Side-chain replacements in a ferredoxin minibinder

The starting design was a 93-residue, three-helix minibinder for which modelling found no reliable placement on its target, a ferredoxin from Pseudomonadota. Every structure and binding effect described here was computed, not measured.

Target sequence: MPKLSDGARMTQPSGTAGALQCGITGTAPVRDRVPHEFLAFSSSEMTHVVTESCVRCKYTDCVDVCPVDCFREGPNFLTIDPDECIDCAVCVAECPVNAIYAEEDVPADQQKWIAINAELAQAGWPSITKTKSPLPEADQWKDVKDKEQYLER

Starting binder sequence: DFNKFKRLMLKEKRKYKRTTAKLAKLPNLRLMKIKRSKEAVKFLRKLIKILKKVLVYAKKQGISKEILNIFKRQIRMHKRKVKIAKRIIKFLQ

Here is the predicted structure of the unmutated complex.
């Protein structure tokens, strides 16, 4: 099954050449007239993303300012629940290591963190609403690169 | 058409972003959270209205059940965000 990495849209063409895709109307597939940009817009433009810089740091300065308490706390990372975030951007400036971006501003090399945040939001991590001390190793790890391998789920 | 709906939703998002940027400058954190949550409710309600029209239009166009379910899920998600925001407003007031 091919993976859908854009807009959560499944691209499952049927087998025969010219057999486009099944529609709800029966035998002949209805051409999909929903622009990909519209699907992406409707499903993804209302969130922020915690990226790699947060791993093993967890400064938590961002959580107090969230008006809807959409942060979830893992062992060494914070995630934002994309279904609850109201895209207000207040948390961006609060992070000492600049880990948080609006989805549309996520750097090219951090794009995978969009999906990682969405996945972790389903992991059962508890809500965090008050700032705590950073992890003891935060200052040692704040400038380290390639930290995804250390993410504790 | 879907482009018309996209333009409407983008217009509302731009208004929301401009207003929240102004409100983010408020020095009182509690008041800032209240006002930004109120703006989010307004914006989300407008999005829900537009998405309900999208759903009706998409059904008429024979769009697949899978895609219709995406729109329905988005409407449910936005309704839940409205409830969360309203509860936060009540709590902080």
């Amino acid at each position: 099954m091919p993976k859908l990495s854009d807009g959560a849209r499944m691209t499952q063409p049927s087998g025969t050449a010219g057999a486009l895709q099944c529609g709800i109307t029966g035998t002949a597939p209805v051409r999909d007239r929903v622009p990909h940009e519209f699907l992406a817009f409707s499903s993804s433009e209302m969130t922020h993303v915690v990226t790699e810089s947060c791993v093993r740091c967890k400064y938590t300065d961002c959580v107090d300012v969230c008006p809807v308490d959409c942060f979830r706390e893992g062992p060494n990372f914070l995630t934002i629940d994309p279904d609850e975030c109201i895209d207000c951007a207040v948390c961006v400036a609060e992070c000492p290591v600049n880990a948080i971006y609006a989805e549309e501003d996520v750097p090219a090399d951090q794009q995978k963190w969009i999906a990682i945040n969405a996945e972790l939001a389903q992991a059962g991590w508890p809500s965090i609403t008050k700032t705590k001390s950073p992890l003891p190793e935060a200052d040692q790890w704040k400038d380290v690169k390639d930290k995804e391998q250390y993410l504790e789920r | 058409d879907f482009n018309k709906f996209k333009r409407l939703m983008l217009k509302e998002k731009r208004k929301y972003k401009r207003t929240t940027a102004k409100l983010a400058k408020l020095p009182n954190l509690r008041l800032m959270k209240i006002k930004r949550s109120k703006e989010a409710v307004k914006f989300l309600r407008k999005l829900i209205k537009i998405l309900k029209k999208v759903l009706v239009y998409a059904k008429k166009q024979g769009i697949s059940k899978e895609i219709l379910n995406i729109f329905k899920r988005q409407i449910r998600m936005h309704k839940r965000k409205v409830k969360i925001a309203k509860r936060i407003i009540k709590f902080l007031q």

Each mutant was compared with its parent, the best design so far, and replacements were carried forward only where stated. Target residues are identified as such, and all others belong to the binder.

1. Phenylalanine 2 to tyrosine was paired with lysine 6 to histidine, both in the first helix, where neither old residue had assignable contacts. The pair left the design a stronger predicted binder and was kept. Tyr2 lay against target Val34 and Pro35, and His6 against target Glu37, Phe38 and Phe41. A ring may have suited this aromatic patch better than lysine, but the two effects were not separated.

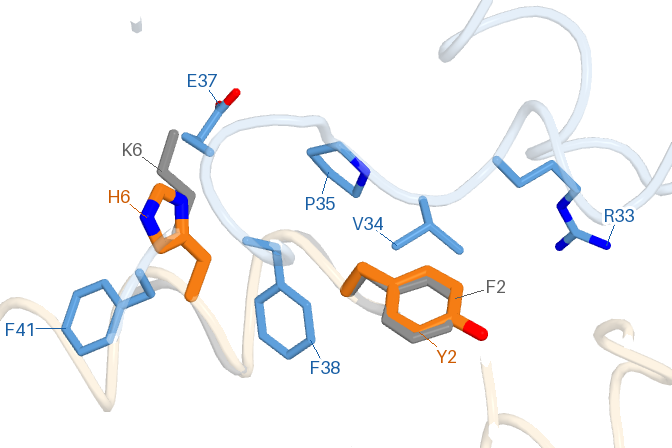
Phenylalanine 2 to tyrosine and lysine 6 to histidine (old gray, new orange) by target Val34, Pro35, Phe38 and Phe41 (blue), with the old binder laid onto the new pose. Dashes in these pictures mark polar contacts in a single prediction; the discussion ignores those that don't recur across predictions.

2. Histidine 6 to tyrosine changed the ring touching target Glu37, Phe38 and Phe41. Predicted affinity, with the parent as reference, was maintained. Tyr6 met the same residues, suggesting that either ring could cover this patch.

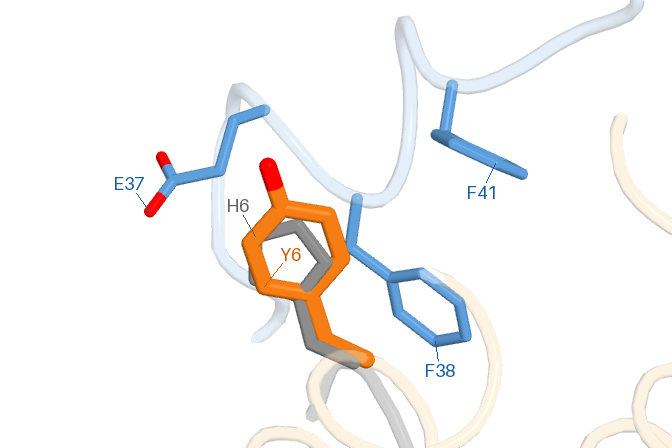
Histidine 6 to tyrosine, with target Glu37, Phe38 and Phe41.

3. Lysine 13 to leucine altered a first-helix residue resting on target Phe41 and Glu45. The replacement hurt predicted binding, and the binder no longer had a dependable pose. Lysine probably suited this acidic neighbourhood because it offered a positive charge as well as a hydrocarbon stem.

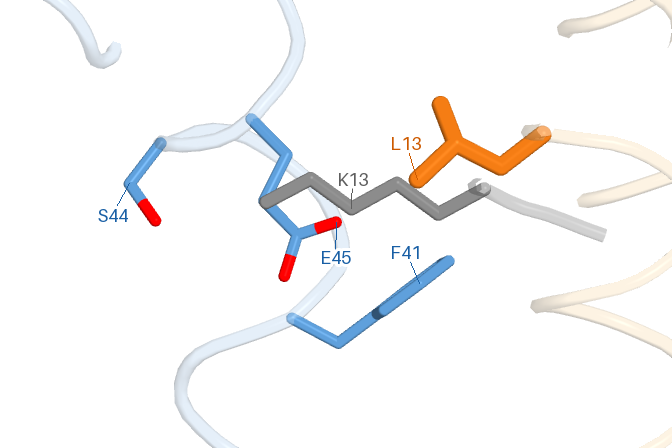
Lysine 13 to leucine, with target Phe41, Ser44 and Glu45.

4. Histidine 6 to lysine came with phenylalanine 43 to arginine. His6 had covered target Glu37, Phe38 and Phe41, and second-helix Phe43 had touched target Glu45 and Met46. The modelled interface became weaker, with no trustworthy placement. Trading rings for flexible, charged chains may have cost packing at either site.

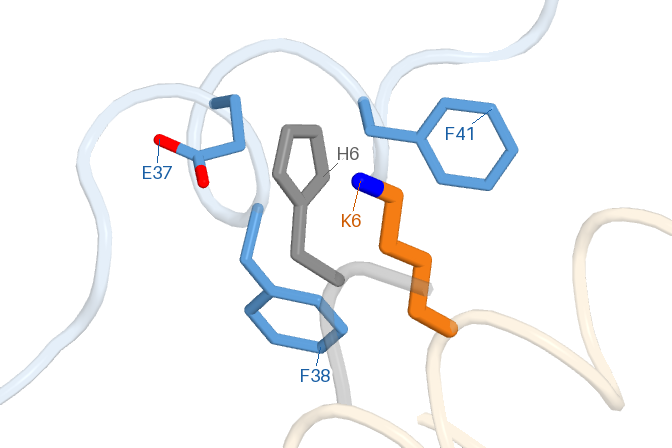
Histidine 6 to lysine, with target Glu37, Phe38 and Phe41.

5. Alanine 21 to asparagine accompanied isoleucine 63 to tyrosine. First-helix Ala21 had grazed target Glu104, while Ile63, in a loop, had leaned on target Val30. The mutant was predicted to grip more loosely than the parent. Its position was too uncertain for contacts to explain the loss.

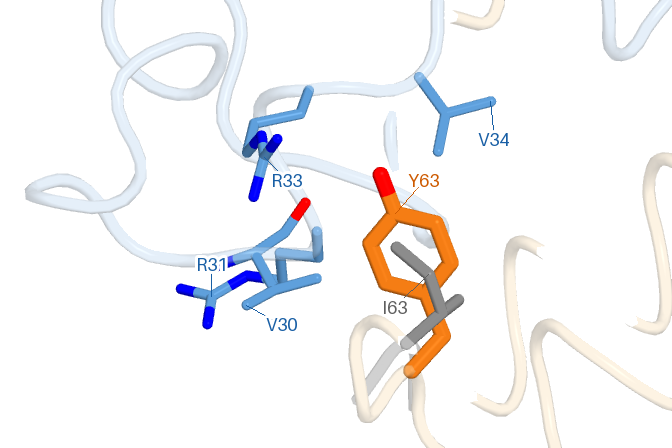
Isoleucine 63 to tyrosine near target Val30, Arg31 and Val34, with the mutant laid onto the parent's pose.

6. Lysine 33 to tyrosine and leucine 44 to isoleucine changed second-helix residues touching target Val90 and Met46, respectively. They left the design an equally good binder in prediction. Each new side chain kept its predecessor's partner, so the packing was apparently equivalent.

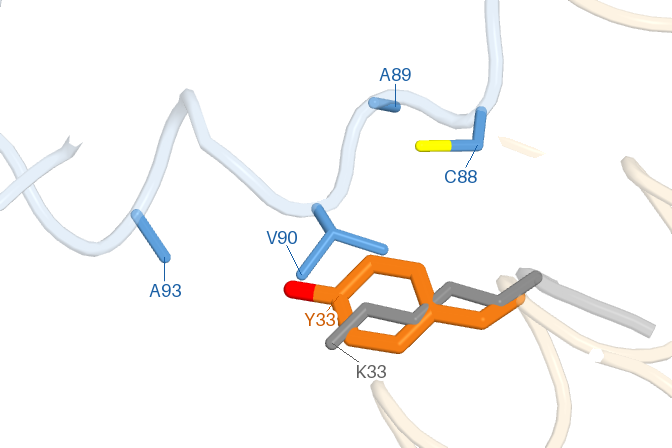
Lysine 33 to tyrosine, with target Cys88, Ala89 and Val90.

7. Leucine 44 to tyrosine changed the side chain against target Met46, this time alone. Predicted affinity increased, and the mutant became the parent. Tyr44 rested on target Ile86 and hydrogen-bonded to its backbone. The pose shifted: Tyr16 bonded to that backbone too, and Lys13 formed salt bridges with target Asp87 and Glu104, while Lys17 lost its bridge to the latter. The gain plausibly arose from a hydroxyl anchor that neither leucine nor isoleucine could provide.

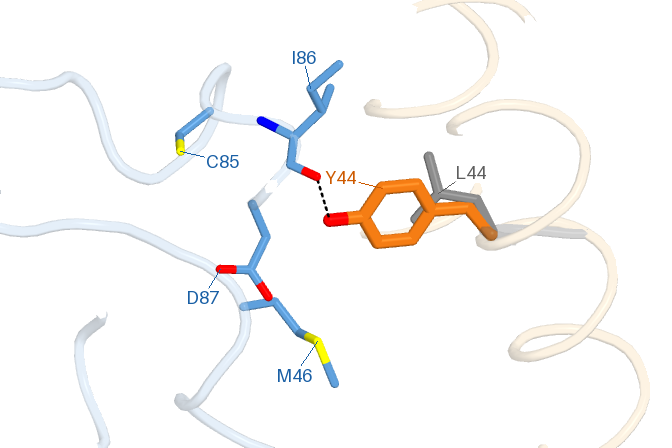
Leucine 44 to tyrosine near target Met46 and Ile86, with the old binder laid onto the new pose.

8. Methionine 77 to tyrosine altered a third-helix residue that had no persistent target contact. The replacement badly hurt predicted binding, and no reliable pose remained. The contacts offered no explanation, though a bulky, rigid ring might not have fitted where a flexible chain did.

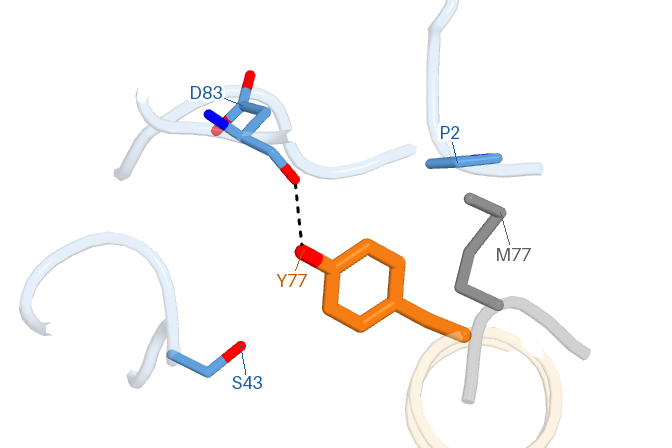
Methionine 77 to tyrosine, with target Pro2, Ser43 and Asp83.

9. Tyrosine 2 to phenylalanine was combined with isoleucine 88 to histidine. Tyr2 had touched target Arg33, Val34, Pro35 and Phe38, and third-helix Ile88 had touched target Val68. The modelled interface became much stronger, and both replacements were kept. Phe2 retained those partners and added packing and a hydrogen bond from its own backbone to target Asp32. His88 lay against target Pro67 and Val68, bonding to the latter's backbone. Either new hydrogen bond could have contributed.

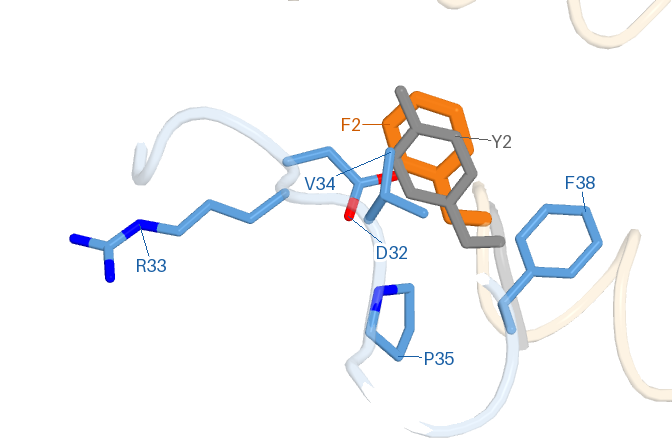
Tyrosine 2 to phenylalanine, with target Asp32, Arg33, Val34, Pro35 and Phe38.

10. Arginine 36 to isoleucine changed a second-helix residue that had touched target Val90 and hydrogen-bonded to the backbone of target Cys88. The mutant was predicted to grip more tightly and became the parent. Ile36 nestled against target Pro67 and Cys88, and Met32 gained contact with target Val65. A compact hydrophobic side chain probably matched this largely nonpolar surface better than a long, charged one.

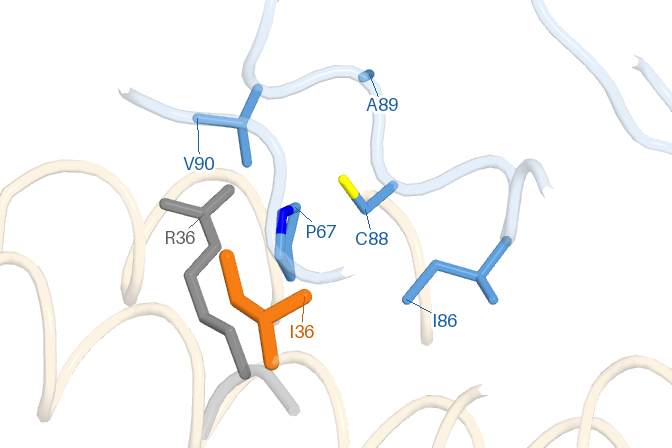
Arginine 36 to isoleucine, with target Pro67, Cys88 and Val90.

11. Tyrosine 16 to phenylalanine, in the first helix, came with tyrosine 44 to threonine. Both tyrosines had bonded to the backbone of target Ile86; Tyr16 also touched target Asp87 and Cys88, and Tyr44 target Met46 and Ile86. The pair left a weaker predicted binder. Phe16 kept its packing, Thr44 made no lasting contact, and both hydrogen bonds vanished. Their loss was a likely cause, although packing was also lost at position 44 and at Phe2.

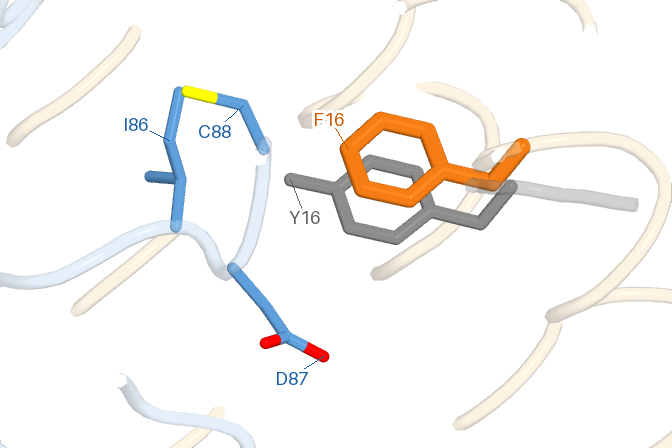
Tyrosine 16 to phenylalanine, with target Ile86, Asp87 and Cys88.

12. Glutamine 74 to serine and isoleucine 84 to histidine both lay in the third helix. Gln74 had touched target Ser42 and bonded to the backbone of target Phe41; Ile84 had touched target Val68 and Glu84. Computed affinity was maintained. Ser74 only brushed target Ser42, whereas His84 added hydrogen bonds to target Glu84 and the backbone of target Val68. Gain and loss may have cancelled.

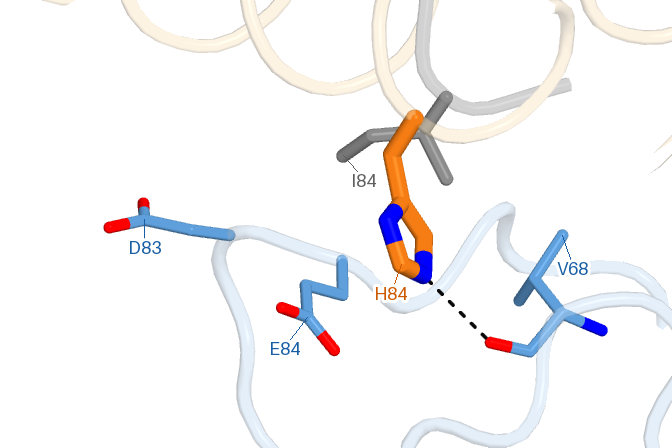
Isoleucine 84 to histidine, with target Val68, Asp83 and Glu84.

13. Methionine 32 to glycine removed a second-helix side chain lying on target Val65. This neither helped nor hurt predicted binding. Gly32 made no sustained contact, but Leu29 and Lys33 also covered that valine, perhaps making the methionine redundant.

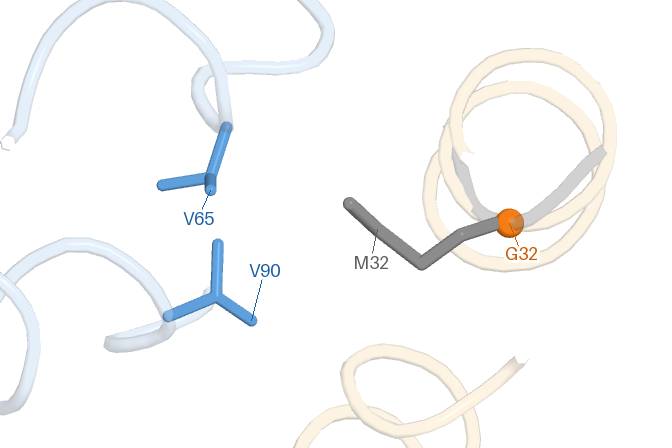
Methionine 32 to glycine, with target Val65 and Val90.

14. Serine 64 to asparagine, in a loop, accompanied arginine 80 to glutamate, in the third helix. The old residues had just reached target Cys22 and Asp83, respectively. The modelled interface became neither stronger nor weaker. Neither new residue engaged the target consistently, suggesting that both positions were peripheral.

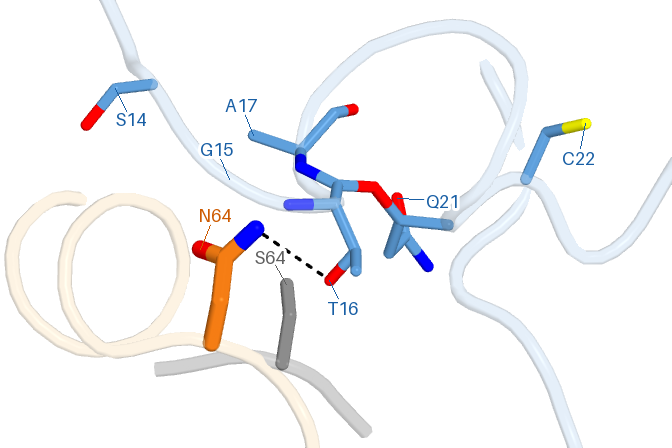
Serine 64 to asparagine, with target Gln21 and Cys22.

15. Lysine 17 to leucine was paired with leucine 29 to lysine. First-helix Lys17 had formed salt bridges with target Asp87 and Glu104, and second-helix Leu29 had touched target Val65. The expected grip was about as tight as the parent's. Leu17 met target Cys88, while Lys29 formed a salt bridge with target Asp64 that possibly offset those lost.

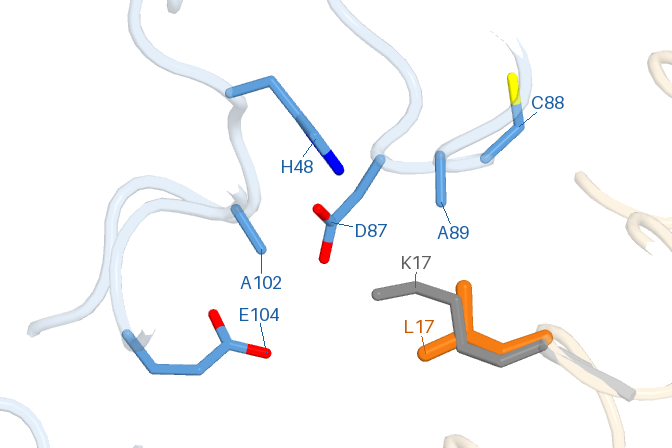
Lysine 17 to leucine, with target Asp87, Cys88 and Glu104.

16. Arginine 87 to glutamine neutralised a third-helix residue that had formed a salt bridge with target Glu84. It left an equally good predicted binder. Gln87 had no regular partner, so the bridge may have been worth little, as is common for charge pairs exposed to water.

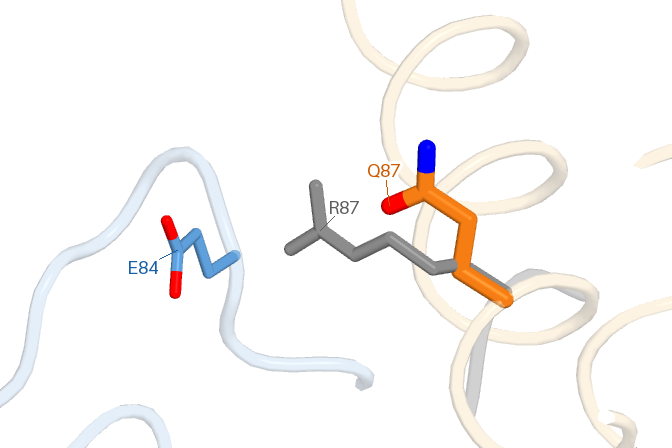
Arginine 87 to glutamine, with target Glu84.

17. Phenylalanine 5 to tyrosine came with methionine 77 to arginine. First-helix Phe5 had rested on target Phe38, and Met77, in this parent, on target Glu45 and Met46. Predicted affinity stayed about level. Tyr5 kept the aromatic contact, while Arg77 skimmed target Ser44, Glu45 and Asp83. Flexible arginine could perhaps bend aside where tyrosine in mutant 8 could not, although their parents differed.

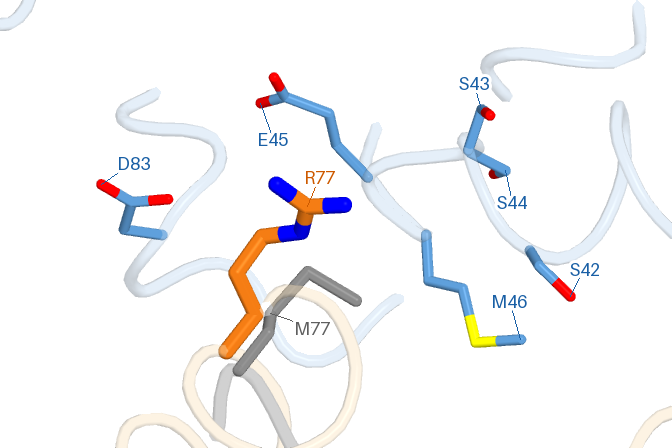
Methionine 77 to arginine, with target Ser44, Glu45, Met46 and Asp83.

The best design overall was mutant 10, which had a confidently modelled interface and was predicted to bind far better than the start. It carried lysine 6 to histidine, arginine 36 to isoleucine, leucine 44 to tyrosine and isoleucine 88 to histidine, with position 2 back at phenylalanine.

Final binder sequence: DFNKFHRLMLKEKRKYKRTTAKLAKLPNLRLMKIKISKEAVKFYRKLIKILKKVLVYAKKQGISKEILNIFKRQIRMHKRKVKIAKRHIKFLQ

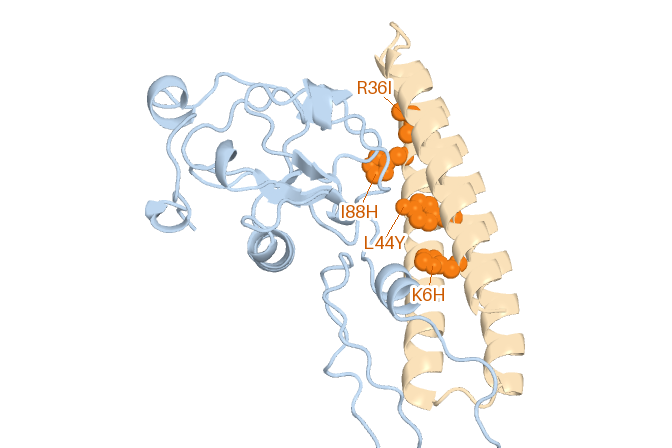
The final complex, with the target pale blue, the binder pale orange and side chains that differ from the start as orange spheres.

The predictions favored a binder that combined nonpolar packing with hydrogen bonds to the backbone of the target's loops. In the first helix, that meant rings at positions 2, 5 and 6 against the patch formed by target Val34, Pro35, Phe38 and Phe41, and a positive side chain at position 13 near target Asp87 and Glu104. They favored tyrosines at 16 and 44 bonding to the backbone of target Ile86, with the clearer evidence at 44, and a compact hydrophobic residue at 36 against target Pro67 and Cys88. Histidine at 88, bonding to the backbone of target Val68, was favored too, though tested only together with Phe2.

Binder positions 32, 64, 80 and 87 tolerated the replacements tried. The predictions argued against leucine at 13 and especially tyrosine at 77. They also disfavored three pairs whose members could not be blamed separately: lysine at 6 with arginine at 43, asparagine at 21 with tyrosine at 63, and phenylalanine at 16 with threonine at 44.